# Tuning a minibinder against Cyclin-J

The target is the cyclin N-terminal domain of human Cyclin-J: DIHQALRYKELKLPSYKGQSPQLSLRRYFADLIAIVSNRFTLCPSARHLAVYLLDLFMDRYDISIQQLHLVALSCLLLASKFEEKEDSVPKLEQLNSLGCMTNMNLVLTKQNLLHMELLLLETFQWNLC

The starting design is a 68-residue minibinder: NSERDRRMFRRFLRRFIRKIASASDEELPEVAKKHFRLLRIVKDAAEGISDEEFREGVRELEEAVRSR

A model of the two together, with the target as the first chain:
Amino acid sequence: DIHQALRYKELKLPSYKGQSPQLSLRRYFADLIAIVSNRFTLCPSARHLAVYLLDLFMDRYDISIQQLHLVALSCLLLASKFEEKEDSVPKLEQLNSLGCMTNMNLVLTKQNLLHMELLLLETFQWNLC
Amino acid sequence: NSERDRRMFRRFLRRFIRKIASASDEELPEVAKKHFRLLRIVKDAAEGISDEEFREGVRELEEAVRSR
């Protein structure tokens, strides 16, 4: 079930003392999206859409920080597919090679990506247009 | 579950057709382009959508544009 694949117990965020956990997480993941977008020279509209989708997701779902990395990258990929030419969309292998992914031993599988893309589209597609 | 994905594909297609029908004349080219992209994204993300079903969906979007 796609919804169960996205649910996880919340993990503590060790680096965000003194701020609300939700605000610190949004800043962290917005920064992640910006850094990755710049690395792959994605247009501003793709970057903005990815952050927007992630914000909507976080308003609705409560999942672990590890899984939020998968969601953030899925948001970025979906946004790039919507806003970029096909040959400008980052490859899944390129995203899995990012330091944040390898350091945490995280892999975004094709199955996870496809399920997340469908969830995002089913839930938020009217917000894209 | 392929049956769920097929129902979802048809829901998206109906919504996309409505968006094309309701777009202003000025916005129509961009709206149509985006919705063709979205239909491909949905097809690629879903399992159980045949190439024939996808092609039929494309033809429906094309007709929505032409009927504007």

The site on the target combines a hydrophobic helical surface (Leu78, Phe82, Leu114, Leu118, Leu121) with charged residues such as Lys81 and Glu122. An adjoining loop contributes Gln125, Trp126 and Cys129.

The binder meets it with two helices. On helix 1, Met8 rests on target Leu118, Arg11 forms a salt bridge with Glu122, Phe12 lies against Leu121, Glu122 and Gln125, and Arg15 meets Trp126. On helix 2, Lys34, Arg37 and Leu38 gather around target Phe82, His35 touches Cys129, Ile41 sits against Leu78 and Lys81, and Ala45 faces Leu114 and Leu118.

All structures and binding effects here are computed predictions, not measurements. Each candidate is made from the best design so far, called the parent.

## 1. Phe12→Ser, Arg15→Gln and Arg37→His

With Phe12→Ser, Arg15→Gln and Arg37→His, computed binding goes down. The substitutions remove the ring lying on target Leu121 and shorten the side chains that reach Trp126 and the Phe82 backbone. The candidate has no reliable pose, and the three effects cannot be separated.

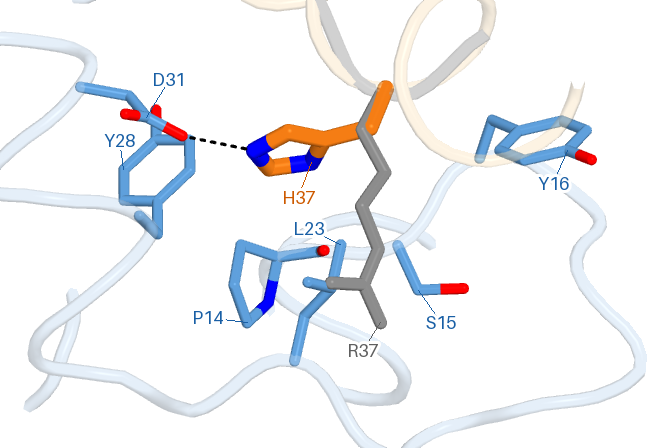
Arg37→His near target Pro14, Tyr16 and Tyr28, with the parent overlaid on the new pose, the old side chain in gray, the new in orange and target residues in blue. Here and below, any dashes link polar atoms that lie close in one sampled model; a bond that most other predictions lack is treated as absent in the text.

## 2. Arg11→Glu, Lys34→Tyr and Ile41→Tyr

Combining Arg11→Glu, Lys34→Tyr and Ile41→Tyr sends computed binding sharply down. The first puts a negative charge where the parent pairs with target Glu122, while the tyrosines add bulk at positions facing Phe82, Leu78 and Lys81. Repulsion and crowding are both plausible, but the placement is too uncertain to tell.

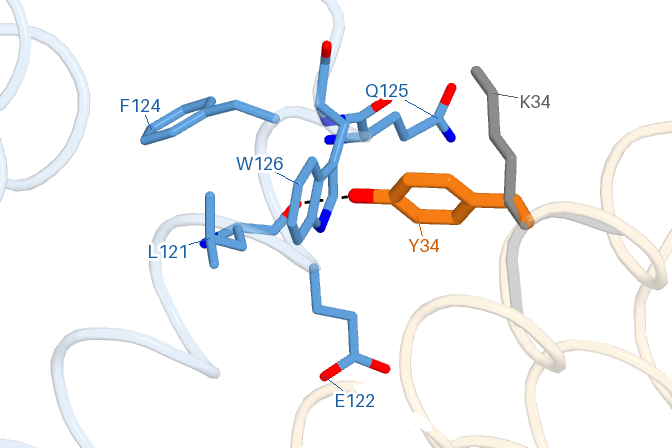
Lys34→Tyr, with the parent overlaid on the new pose, near target Leu121, Phe124 and Trp126.

## 3. Glu27→Arg

Glu27→Arg, on helix 2, nudges computed binding up, and this candidate becomes the parent. The glutamate has no consistent partner, whereas the longer arginine just reaches target Cys129. So faint a contact does little to explain the gain.

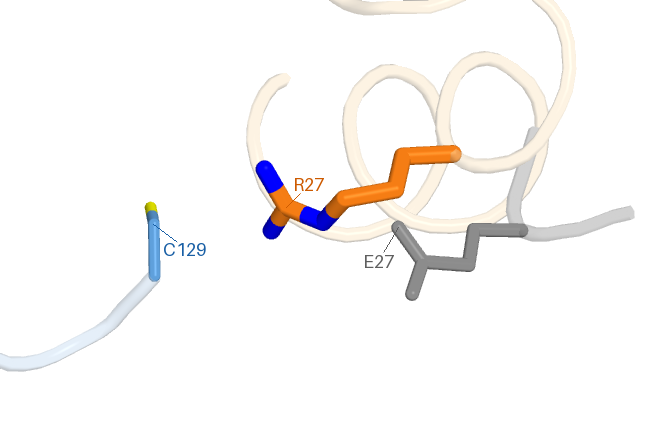
Glu27→Arg beside target Cys129.

## 4. Arg37→Gln, Ile41→Val and Val42→Asn

Helix 2 takes Arg37→Gln, Ile41→Val and Val42→Asn, and computed binding goes down steeply. In the parent, Arg37 hydrogen-bonds to the backbone of target Phe82, Ile41 covers Leu78, Lys81 and Phe82, and Val42 grazes Leu118 and Leu121. Shorter or more polar side chains may cover this surface poorly, though no dependable pose shows which matters.

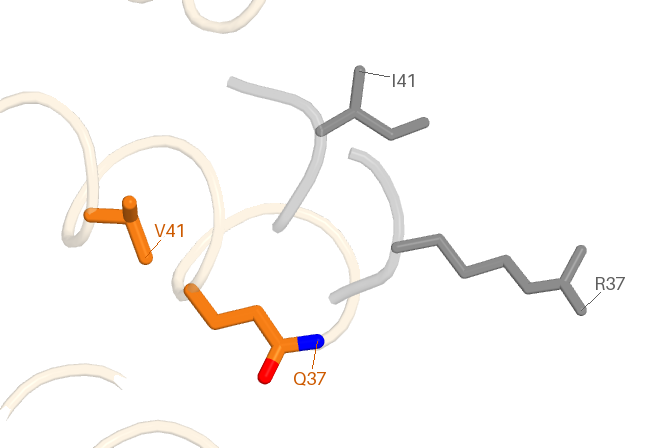
Ile41→Val and Arg37→Gln, with the parent overlaid on the new pose and no target residue near enough to draw.

## 5. Lys19→Val

Lys19→Val, on helix 1, leaves computed binding about level, so the parent stays. Lysine lies against target Trp126, while the shorter valine only brushes it and Gln125. Binder Arg37 gains a hydrogen bond to the backbone of target Lys81, which may offset the lighter contact.

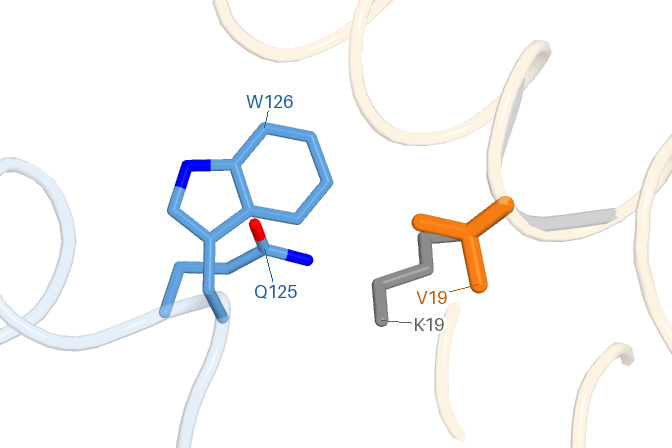
Lys19→Val near target Gln125 and Trp126, with the parent overlaid on the new pose.

## 6. Arg27→Val

Computed binding is essentially unchanged by Arg27→Val, and arginine is kept. Binder positions 27 and 35 both lose touch with target Cys129. Meanwhile, target Trp126 picks up contacts from binder Phe12 and Phe16 and a backbone hydrogen bond from Lys19, which looks like an even trade.

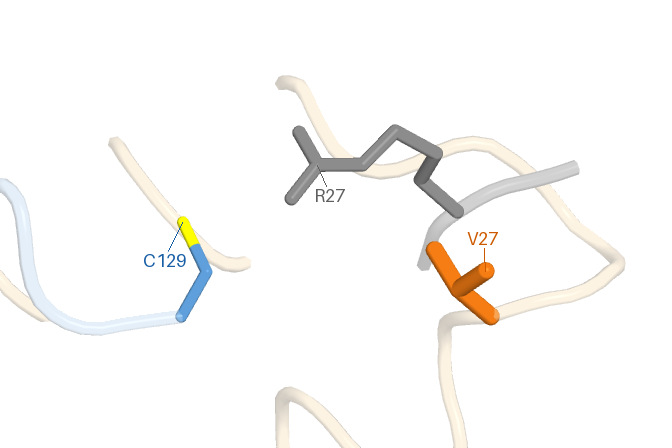
Arg27→Val beside target Cys129.

## 7. Phe12→Leu, Arg37→Met and Asp44→Ile

Together, Phe12→Leu, Arg37→Met and Asp44→Ile bring computed binding far down. Leucine offers target Leu121 and Glu122 less surface, methionine cannot donate arginine's hydrogen bond to Phe82, and isoleucine replaces an aspartate that only skims Leu114. Every candidate so far that replaces binder Arg37, including this one, lacks a trustworthy pose. That suggests it matters, although it never changes alone.

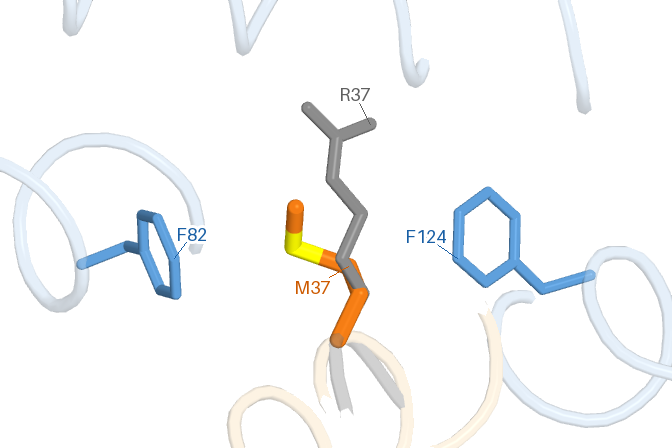
Arg37→Met near target Phe82 and Phe124, with the parent overlaid on the new pose.

## 8. Leu38→Phe

Computed binding goes down with Leu38→Phe. The parent's leucine, on helix 2, sits against target Phe82, and with phenylalanine the binder can no longer be placed with confidence. Aromatic rings can pair well, but this spot may lack room for a second one.

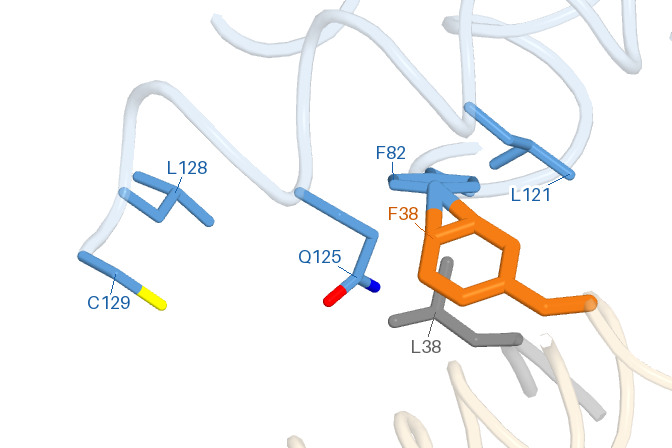
Leu38→Phe among target Phe82, Leu121 and Leu128.

## 9. Met8→Val

With Met8→Val, computed binding goes up by a large margin, giving a new parent. Valine actually touches target Leu118 more lightly than methionine does. The gains appear elsewhere: binder Arg15 forms a salt bridge with target Glu122, and binder Glu47 settles against Leu114. The smaller side chain may let helix 1 seat better, bringing other residues within reach.

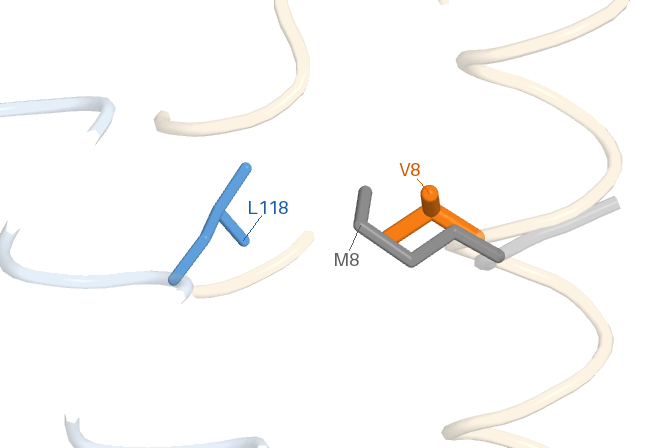
Met8→Val beside target Leu118.

## 10. Phe12→Ile, Lys19→Arg and Lys34→Arg

This candidate carries Phe12→Ile, Lys19→Arg and Lys34→Arg, and computed binding goes down heavily. Ile12 keeps the contacts with target Leu121 and Glu122. Arg19 turns a light touch on target Trp126 into hydrogen bonds with Asn127 and the backbone of Gln125 and Trp126. Arg34 holds target Phe82 but loses Cys129.

Elsewhere, binder Arg4, Asp5 and Val8 gain contacts with target Leu118 or Glu122, while binder Arg15 loses its salt bridge and His35 and Glu47 leave their partners. These trades do not explain so large a drop, but they show that new hydrogen bonds are no guarantee of a better prediction.

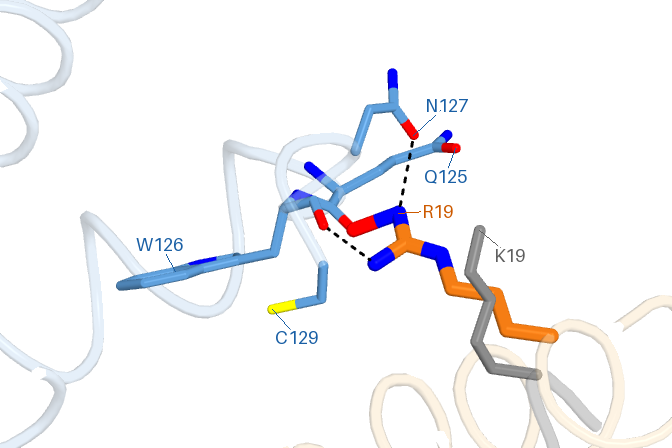
Lys19→Arg near target Gln125, Trp126 and Asn127.

## 11. Lys34→Arg

On its own, Lys34→Arg moves computed binding down. Arginine retains lysine's contacts with target Phe82 and Cys129 and adds a hydrogen bond to the Cys129 backbone. However, binder His35 loses Cys129, as in candidate 10. The broader arginine tip may disturb the local fit despite carrying the same charge.

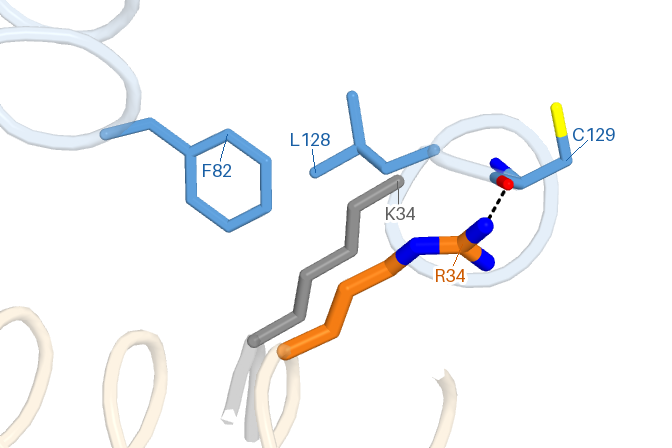
Lys34→Arg near target Phe82, Leu128 and Cys129.

## 12. Ala45→Phe

Ala45→Phe drives computed binding far down. Alanine's methyl group fits against target Leu114 and Leu118, while the phenylalanine version has no convincing pose. A ring suits leucines chemically, so the likely problem is size: helix 2 may pass too close to the target to accommodate it.

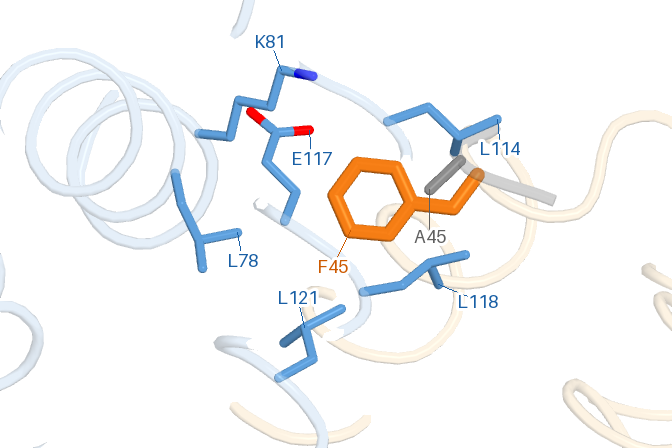
Ala45→Phe among target Leu114, Glu117, Leu118 and Leu121.

## 13. Phe12→Arg

After Phe12→Arg, computed binding goes down sharply. Phenylalanine covers target Leu121 and Glu122. Arginine could in principle pair with the glutamate, but no reliable pose emerges. Trading a hydrophobic contact for a charge beside the leucine is probably too costly.

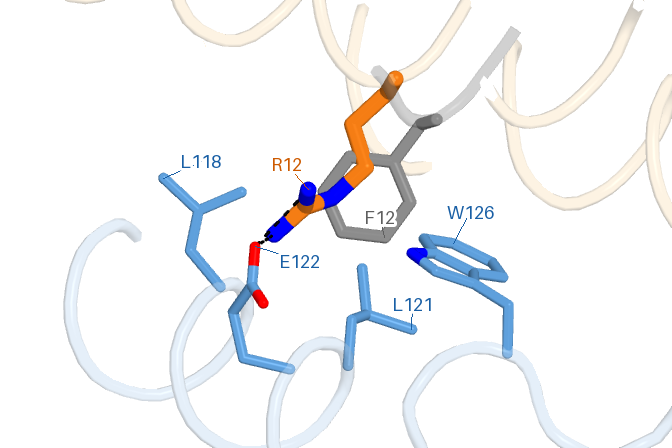
Phe12→Arg near target Leu121, Glu122 and Trp126.

## 14. Phe12→Lys

Phe12→Lys also takes computed binding a long way down. The ring on target Leu121 and Glu122 is gone, and the pose is again uncertain. Two differently shaped cations faring alike suggests that this position needs a nonpolar side chain.

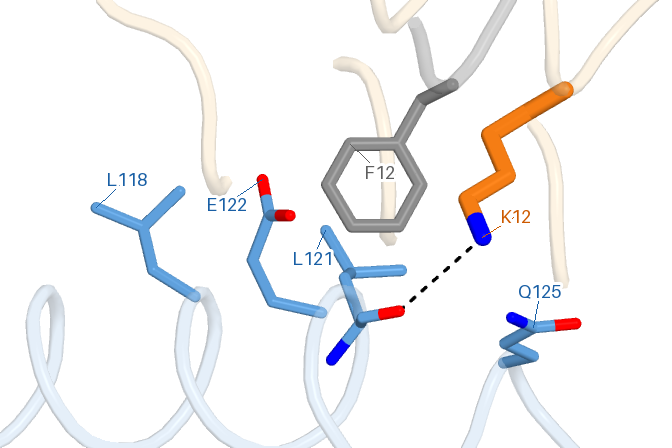
Phe12→Lys near target Leu121, Glu122 and Gln125.

## 15. Arg15→His

With Arg15→His on helix 1, computed binding goes down greatly. The salt bridge to target Glu122 gives way to contacts with Gln125 and Trp126. Binder Phe16 and His35 also engage Gln125, the latter leaving Cys129, and binder Glu47 pairs with target Lys110. Apparently these do not compensate for replacing a long cation with a short, mostly neutral ring.

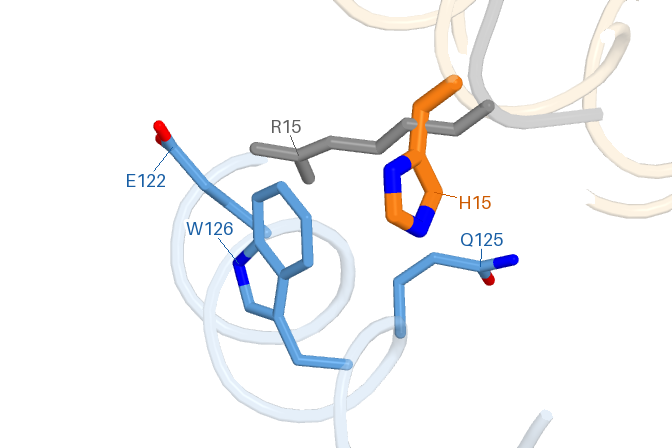
Arg15→His near target Glu122, Gln125 and Trp126.

## 16. Leu38→Val

Leu38→Val pulls computed binding steeply down. Valine still touches target Phe82, but binder Arg15 loses its salt bridge to Glu122, His35 leaves Cys129, and Ala45 leaves Leu118. Since both a larger and a smaller hydrophobic residue fare worse, leucine's shape seems to help position the binder.

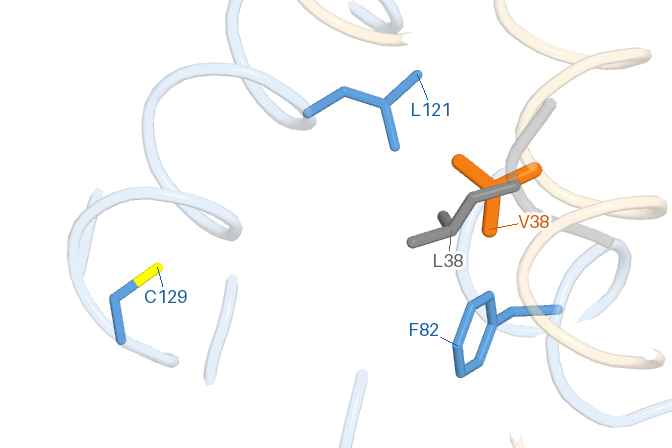
Leu38→Val near target Phe82, Leu121 and Cys129.

## 17. Glu47→Trp

Glu47→Trp, in a binder loop, sends computed binding far down. Glutamate rests against target Leu114, whereas tryptophan merely grazes it. Elsewhere, binder Phe12 gains target Leu118, Arg27 bonds to the Cys129 backbone, and Arg40 pairs with Glu86. The contacts leave the size of this loss unexplained.

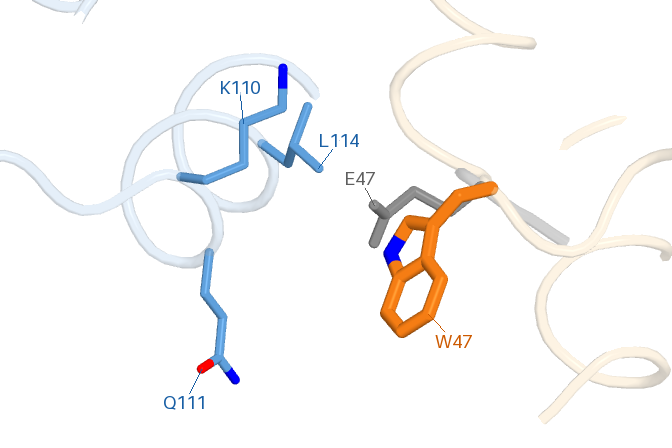
Glu47→Trp near target Lys110, Gln111 and Leu114.

## 18. Phe12→Ile, Lys19→Arg and Val42→Thr

With Phe12→Ile, Lys19→Arg and Val42→Thr, computed binding goes up, and all three are kept. Ile12 preserves the contacts with target Leu121 and Glu122. Arg19 exchanges a faint touch on target Trp126 for hydrogen bonds to the backbone and side chain of Gln125. Thr42, like valine, only skims target Leu118 and Leu121.

Binder Arg4 gains a salt bridge to target Glu122 as Arg15 loses its own. Binder Asp5 meets Leu118 and Val8 meets Glu122, while Glu47 leaves Leu114.

Candidate 10 has the same parent and the same changes at positions 12 and 19. The gap between them therefore comes from keeping Lys34, adding Thr42, or both, and candidate 11 supports a role for the lysine.

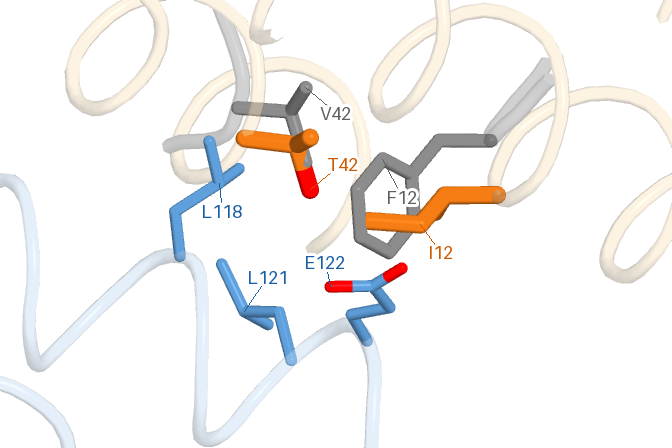
Phe12→Ile and Val42→Thr near target Leu118, Leu121 and Glu122.

## The resulting design

Candidate 18 is the best overall, with computed binding far above the start. It carries Met8→Val, Phe12→Ile, Lys19→Arg, Glu27→Arg and Val42→Thr, and its interface is predicted with confidence.

Its sequence is: NSERDRRVFRRILRRFIRRIASASDERLPEVAKKHFRLLRITKDAAEGISDEEFREGVRELEEAVRSR

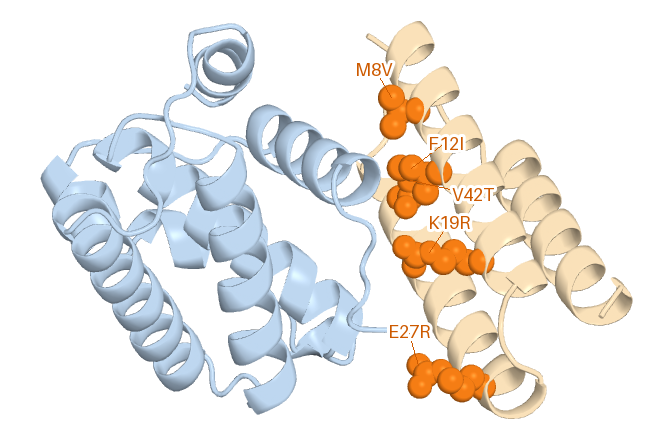
The whole complex, with the target in pale blue, the binder in pale orange and side chains that differ from the start as orange spheres.

## What Cyclin-J wants from a binder

The predictions favor a hydrophobic center of carefully sized side chains. On the binder, that means compact Val8 and Ala45 against target Leu118, isoleucine or phenylalanine at position 12 against Leu121, and Leu38 and Ile41 against Phe82. The clearest single gain comes from making position 8 smaller.

Around that center, they favor long, positively charged side chains. Binder Arg4 and Arg11 form salt bridges with target Glu122, and Arg15 bonds to its backbone. Binder Arg19 engages Gln125, Lys34 lies on Phe82 and Cys129, and Arg37 bonds to the backbone of Lys81, Phe82 and Glu84. Of these, only positions 15, 19 and 34 are tested alone, and position 19 tolerates valine, as does the peripheral position 27.

The predictions disfavor a positive charge at binder position 12, phenylalanine at 38 or 45, tryptophan at 47 and histidine at 15. Even the conservative Leu38→Val and Lys34→Arg lower computed binding, so a side chain here appears to need a matching shape as well as matching chemistry.